The starting design is a 68-residue minibinder that lays two helices against its target, a DUF433 domain-containing protein. Every structure here is predicted, and every verdict on binding is computed from the modelled interface rather than measured.

Target sequence: MIIKTEQVKLVLYNTALTGYFLEKSGIGISRQAISQLRNKGEENFEKLPLETVMKVQKWIDEGNYKFSYDYENIIANLEDDIEDGNVSDKIYVLRDAFDERLGFAPILGYYVSLDDVAEGDTVQEMSVEIALREMKTFNEIF

Starting binder: SNSEEREKIIEELLQQVFDSKLELTQIFKKLDEAIKTGGSKEEVEELDSQIEITKAKLVSLLQELAKQ

Structure prediction before any mutation:
């Protein structure tokens, strides 16, 4: 296991990720413990037990982190593709399965052409404007 | 007990968050379809209003959950 400190901080101190959600998602830290560490503040991060940090990193490594932060990167990449003239009015969006813990099917990425779609991937054709709006809207409510 | 009442409140809030996220997802599907099929300005404006209302409700629910 490699501990990526900045990822761990983003999960622990992002209040949009409720303590209840984190506990139910199997992070291995109680919601009471999460509340206590958040109340002490990010400046006390170095005082956390190594076991606590490892639990968060394990939860991230299991793929759970991706739902909180990939939207900023996906949005930035799509806006760059628009600026570069690589996209007109539609894209092909790849979604994860509906996640009952999150209450929606997160966007994992997009392709600018059907020719680029990996074998085995199922994509949804979306207008660029609506795809951006959806991602920006859901990114605000995490 | 207080523990049981708090857990019931959390469950109700989580159900409302889940329902609201589903609603928001459905609104975005309808909006995308309306744009693709040339839906009326009035239809698009109604869907836009529903997005803002549902988003505001979700923000309020998530803030309430954070207090638990």
């Amino acid at each position: 296991m490699i501990i990526k400190t900045e990822q761990v901080k983003l999960v622990l101190y992002n209040t949009a990720l409720t303590g209840y959600f984190l506990e139910k998602s199997g992070i291995g830290i109680s919601r009471q413990a999460i509340s206590q560490l958040r109340n002490k503040g990010e400046e006390n991060f170095e005082k956390l037990p190594l076991e606590t940090v490892m639990k968060v990193q394990k939860w991230i490594d299991e793929g759970n982190y991706k739902f909180s932060y990939d939207y900023e990167n996906i949005i930035a990449n799509l806006e760059d593709d628009i600026e570069d003239g690589n996209v007109s009015d539609k894209i092909y969006v790849l979604r994860d399965a509906f996640d009952e813990r999150l209450g929606f099917a997160p966007i994992l990425g997009y392709y600018v052409s059907l020719d680029d779609v990996a074998e085995g991937d199922t994509v949804q054709e979306m207008s660029v404007e609506i795809a951006l709006r959806e991602m920006k809207t859901f990114n605000e409510i995490f | 007990s207080n523990s049981e009442e708090r857990e019931k409140i959390i469950e109700e809030l989580l159900q409302q968050v889940f329902d609201s996220k589903l609603e928001l997802t459905q609104i975005f599907k309808k909006l995308d379809e309306a744009i693709k099929t040339g839906g009326s300005k009035e239809e698009v404006e109604e869907l836009d209003s529903q997005i803002e209302i549902t988003k505001a409700k979700l923000v309020s629910l998530l803030q309430e959950l954070a207090k638990q």

Helix 1 supplies most of the interface. Its Leu24, Phe28, Leu31 and Ile35 line a target helix bearing Ile130 and Phe138, while its Phe18, Lys21 and Leu22 meet a target loop spanning Phe98 to Ala105. From helix 2, Asp48 and Lys55 form salt bridges with target Arg133 and Glu140. Each variant is built on and compared with the baseline, the best design so far.

## Variant 1

Changing binder Phe18 to Leu and Leu58 to Phe is predicted to impair binding. In the baseline, Phe18 rests against target Phe98, Glu100 and Gly103, and Leu58 against target Ile141. The variant cannot be placed reliably, so lost ring contact at 18 and crowding at 58 are both only possibilities.

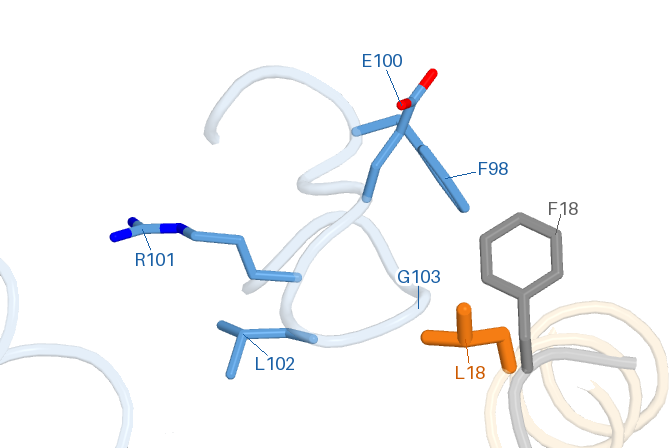
Phe18 to Leu on the baseline pose, with the old side chain gray, the new one orange and target Phe98 and Glu100 through Gly103 blue. Dashes in these pictures mark polar contacts in a single prediction; the text counts only contacts that most of the models share.

## Variant 2

With Leu24 to Val and Ile35 to Asn, predicted affinity is lower. The original residues cover target Phe138 and Ile130, respectively. No dependable pose emerges, but shortening one side chain and making the other polar plausibly erodes this hydrophobic strip.

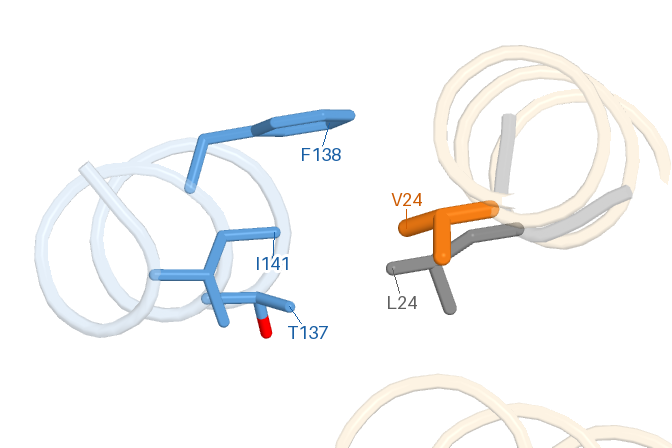
Leu24 to Val beside target Thr137, Phe138 and Ile141.

## Variant 3

The combination of Phe18 to Leu, Asp32 to Glu and Asp48 to Asn ranks worse. Baseline Asp32 hydrogen-bonds to target Ser127, a geometry that a longer side chain may upset, and neutral Asn cannot reproduce the salt bridge to target Arg133. With the Phe18 ring also gone and the pose uncertain, the cause cannot be isolated.

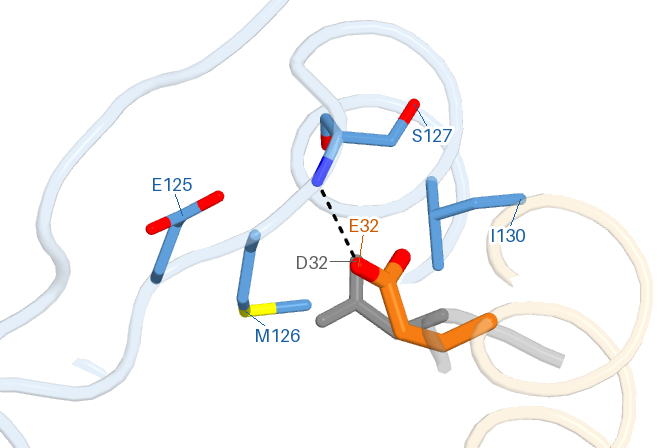
Asp32 to Glu near target Glu125, Met126, Ser127 and Ile130.

## Variant 4

Together, Phe28 to Ile and Leu31 to Met are predicted to be deleterious. Phe28 lies across target Arg133, Glu134, Thr137 and Phe138, and Leu31 touches target Ile130. The new contacts are unresolved, but both replacements are hydrophobic, suggesting that shape matters too.

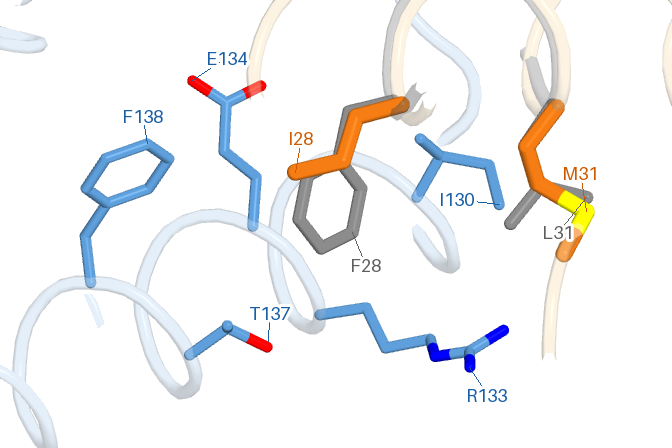
Phe28 to Ile and Leu31 to Met on the baseline pose, by target Ile130, Arg133 and Phe138.

## Variant 5

Substituting Phe18 to Ile, Lys21 to Ile and Thr25 to Phe is predicted to improve binding. The binder shifts, and position 21 exchanges a hydrogen bond to the backbone of target Leu102 for nonpolar contact with Phe67, Phe104, Phe138 and Phe142. Phe25 presses on target Phe104, which Thr only grazed, while Ile18 leaves the loop and just brushes target Ala16.

Burying more aromatic target surface may explain the gain, though no single substitution can be credited. All three enter the baseline.

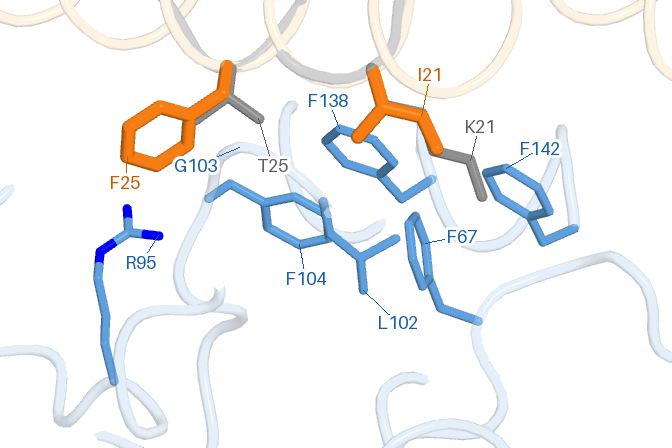
Lys21 to Ile and Thr25 to Phe in the new pose, among target Phe67, Phe104, Phe138 and Phe142.

## Variant 6

Predicted affinity is higher with Ile18 to Phe and Glu52 to Ile. The restored ring now reaches target Val11, Asn14 and Leu17, and binder Leu22 gains contact with target Ala16. Position 52 has no stable target contact before or after, so the ring is the likelier contributor, although this is untested. Both substitutions are carried forward.

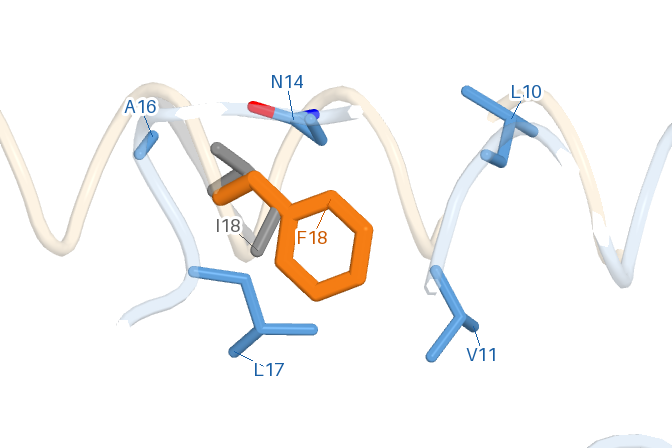
Ile18 to Phe in the new pose, beside target Val11, Asn14, Ala16 and Leu17.

## Variant 7

A variant carrying Glu7 to Leu, Leu22 to Met and Ile51 to Val ranks worse. Position 7 loses target Lys4, a natural partner for an acidic residue. Leu22 sat against target Ala16 and Phe104, whereas Met only skims Leu102 and Gly103. Either loss could matter, while position 51 remains marginal.

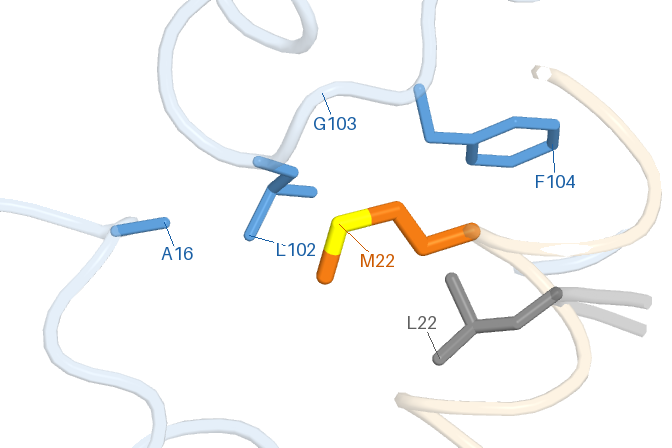
Leu22 to Met with target Ala16, Leu102, Gly103 and Phe104.

## Variant 8

Predicted affinity is far lower after Ile10 to Ala, Phe25 to Ala and Phe28 to Leu. In this baseline, Phe25 nestles among target residues including Tyr69, Phe104 and Phe138, Phe28 covers the adjoining helix, and Ile10 scarcely reaches target Gln7. Removing both rings probably hollows out the interface, though there is no trustworthy pose to confirm it.

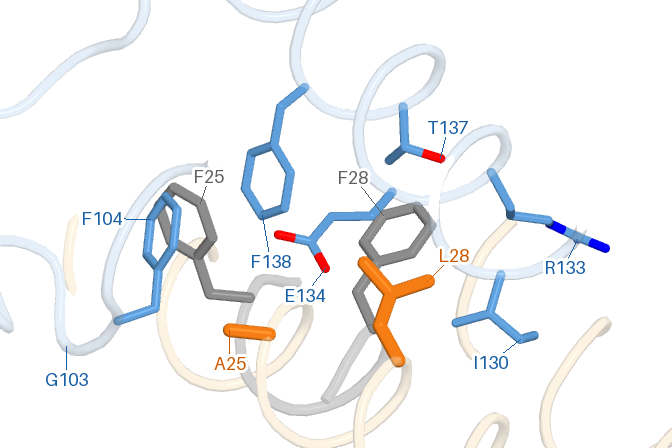
Phe25 to Ala and Phe28 to Leu near target Phe104, Glu134 and Phe138.

## Variant 9

The pair Leu22 to Glu and Ile35 to Ser is predicted to be harmful. The binder moves, leaving Glu22 against target Gly103 instead of Ala16 and Phe104. Ser35 makes only glancing contact with target Ile130. Polar side chains appear to be poor replacements on these nonpolar patches.

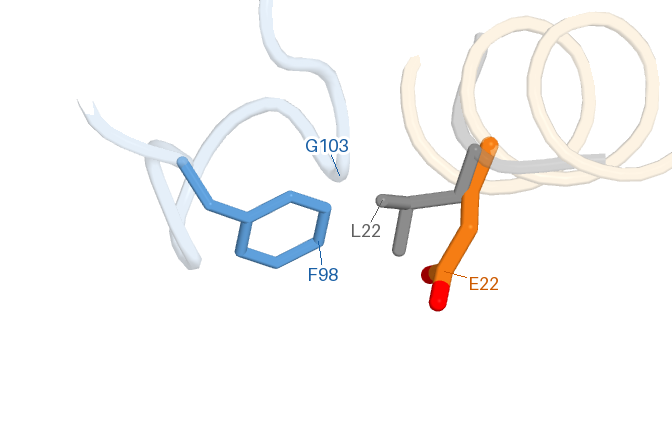
Leu22 to Glu in the new pose, near target Phe98 and Gly103.

## Variant 10

Changing Phe18 to Asp and Ile21 to Tyr is predicted to impair binding severely. In an altered pose, Asp18 meets target Tyr20 instead of Val11, Asn14 and Leu17. Tyr21 keeps target Phe142 and adds Phe104 and Phe138. Those additions may fail to offset the lost ring at 18, or the bulkier Tyr may itself displace the binder.

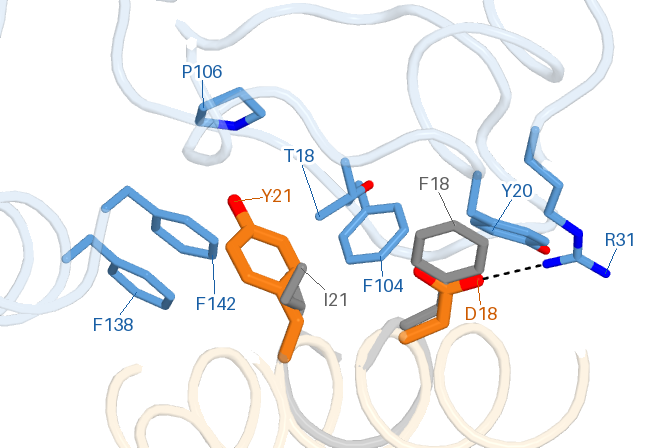
Phe18 to Asp and Ile21 to Tyr in the new pose, with target Tyr20, Phe104, Phe138 and Phe142.

## Variant 11

On its own, Asp48 to Arg ranks far worse. Asp48 pairs with target Arg133, so reversing its charge would replace a salt bridge with neighbouring positive groups. Repulsion is the likely explanation, although the variant has no well-defined placement.

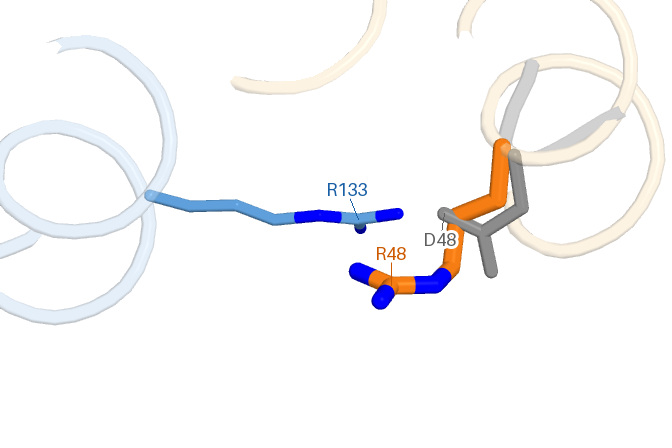
Asp48 to Arg on the baseline pose, opposite target Arg133.

## Variant 12

Combining Glu11 to Pro, Leu22 to Ile and Lys29 to Ile is predicted to be deleterious. Position 11 loosens its contact with target Gln7 and Leu10, and Ile22 keeps target Ala16 but loses Phe104. Position 29 had little contact to lose. Proline, lacking a backbone amide hydrogen, may also destabilize helix 1.

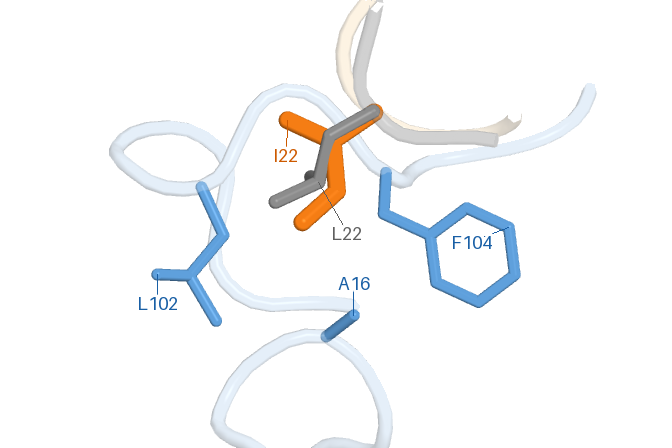
Leu22 to Ile beside target Ala16, Leu102 and Phe104.

## Variant 13

Leu24 to Arg is predicted to be very harmful. Leucine sits against target Phe138 in the middle of the hydrophobic strip. The variant's position is uncertain, but burying a long, charged side chain here would probably cost both fit and hydration.

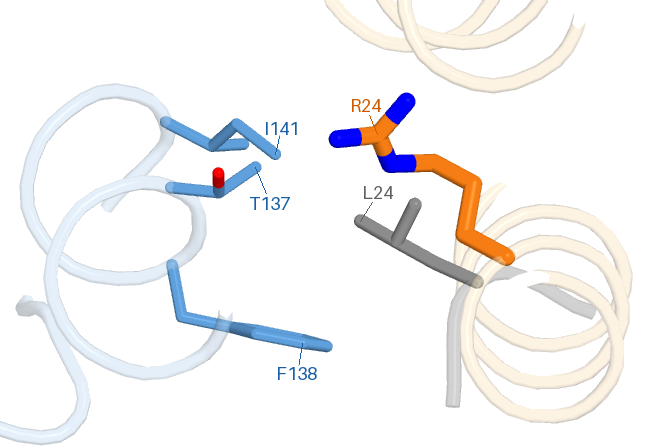
Leu24 to Arg on the baseline pose, by target Thr137, Phe138 and Ile141.

## Variant 14

With Phe18 to Gln and Asp32 to Met, predicted affinity is much lower. Gln offers less nonpolar surface to target Val11 and Leu17, and Met lacks the carboxylate suited to bonding with the backbone of target Ser127. Either could be responsible, and no reliable complex is available to distinguish them.

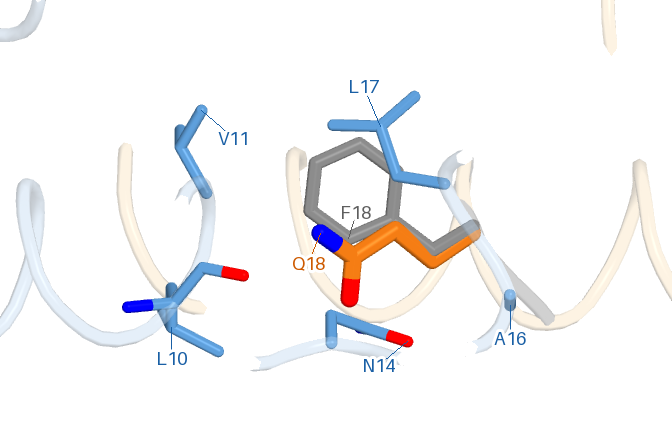
Phe18 to Gln on the baseline pose, near target Val11, Asn14 and Leu17.

## Variant 15

The single substitution Ile10 to Leu ranks far worse. Ile only grazes target Gln7, and Leu has no consistent partner. The binder nevertheless shifts, losing contacts with target Lys4, Gln7 and Val11. The local contacts do not explain so large an effect.

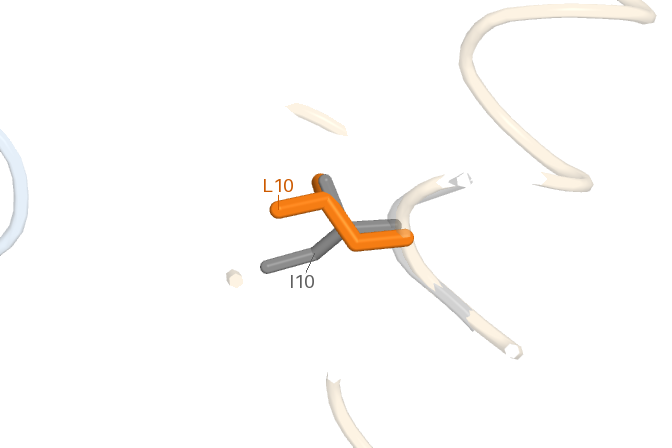
Ile10 to Leu in the new pose, with no target residue close enough to draw.

## Variant 16

Ile21 to Ser is predicted to be strongly beneficial. Position 21 gives up target Phe142 and hydrogen-bonds to the backbone of Leu102, as the starting Lys did. The binder resettles, with Phe18 leaving target Val11 and Asn14 for Glu100 and Gly103, and Leu22 regaining target Phe98.

A small polar side chain seems to let helix 1 anchor to the loop while retaining the packing of Phe25. This variant becomes the baseline.

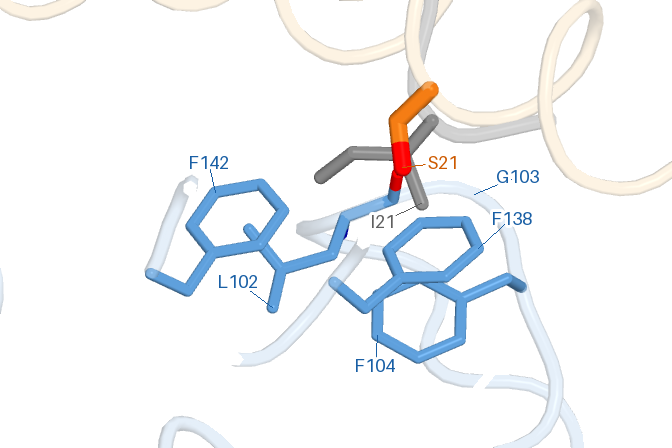
Ile21 to Ser in the new pose, with target Leu102, Gly103, Phe104, Phe138 and Phe142.

## Variant 17

Introducing Leu22 to Val and Phe25 to Asn is predicted to impair binding. Val22 keeps target Gly103 but no longer reaches Phe98, and Asn25 keeps target Phe104 but loses Arg95 and Ala105. Both smaller side chains cover less of the loop region, which plausibly accounts for the decline.

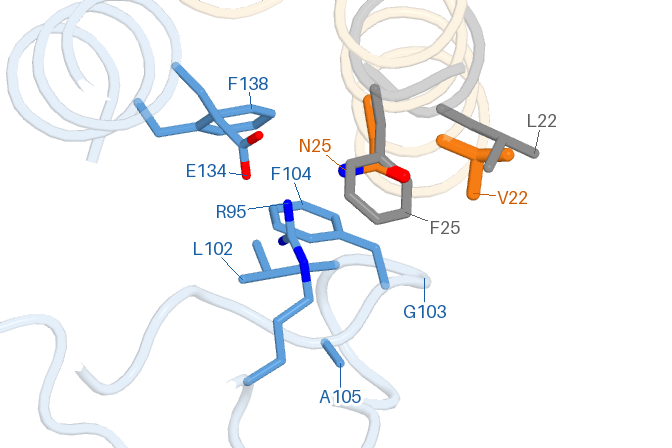
Phe25 to Asn and Leu22 to Val near target Arg95, Gly103, Phe104 and Ala105.

## Variant 18

The set Ser21 to Asp, Leu24 to Glu and Phe28 to Arg ranks much worse. It puts charges at the hydrogen bond to target Leu102 and at two positions covering target Phe138. No credible pose results, and the cost of burying charge is a reasonable inference.

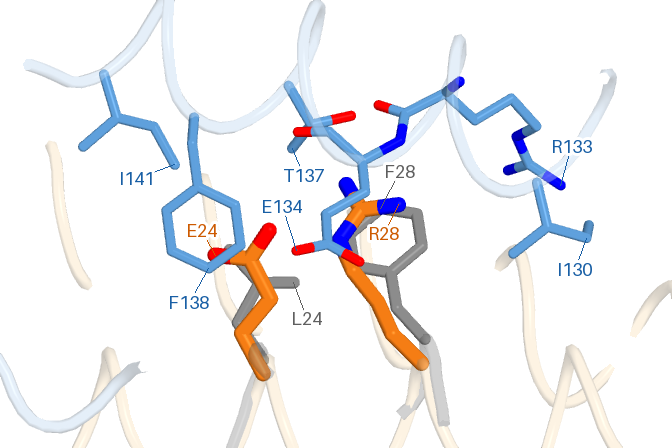
Phe28 to Arg and Leu24 to Glu on the baseline pose, by target Arg133, Thr137, Phe138 and Ile141.

## What the target wants

The best design overall is variant 16, which ranks far better than the start and differs from it by Lys21 to Ser, Thr25 to Phe and Glu52 to Ile.

Final binder: SNSEEREKIIEELLQQVFDSSLELFQIFKKLDEAIKTGGSKEEVEELDSQIIITKAKLVSLLQELAKQ

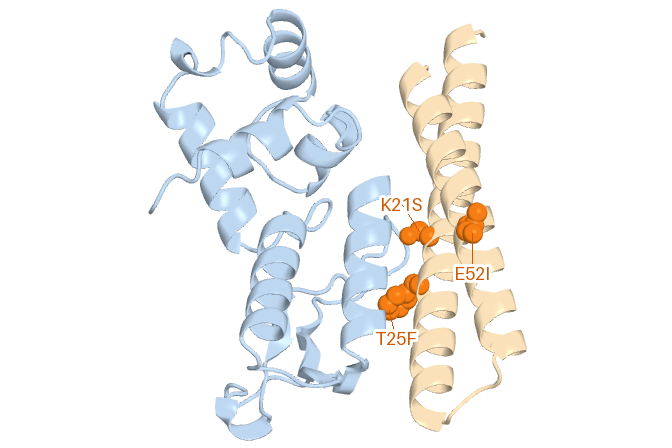
The final complex, with the target pale blue, the binder pale orange and side chains that differ from the start as orange spheres.

Against the target loop, the predictions favor Phe at binder positions 18 and 25, Leu at 22, and a small hydrogen-bonding Ser at 21. Along the target helix they favor a hydrophobic strip of Leu24, Phe28, Leu31 and Ile35, with binder Leu58 and Leu62 covering target Ile141 and Phe142. Polar contacts border this core: binder Asp32 and Lys36 bond to the backbone of target Ser127 and Glu125, while binder Asp48 and Lys55 pair with target Arg133 and Glu140.

Single substitutions give the clearest predicted preferences: Ser over Ile at 21, Leu over Arg at 24, Asp over Arg at 48 and, for unclear reasons, Ile over Leu at 10. The rest depend on grouped substitutions or modelled contacts alone. Overall, the predictions argue against trimming the aromatic rings, putting polar or charged groups in the hydrophobic strip, and facing target Arg133 with a positive charge.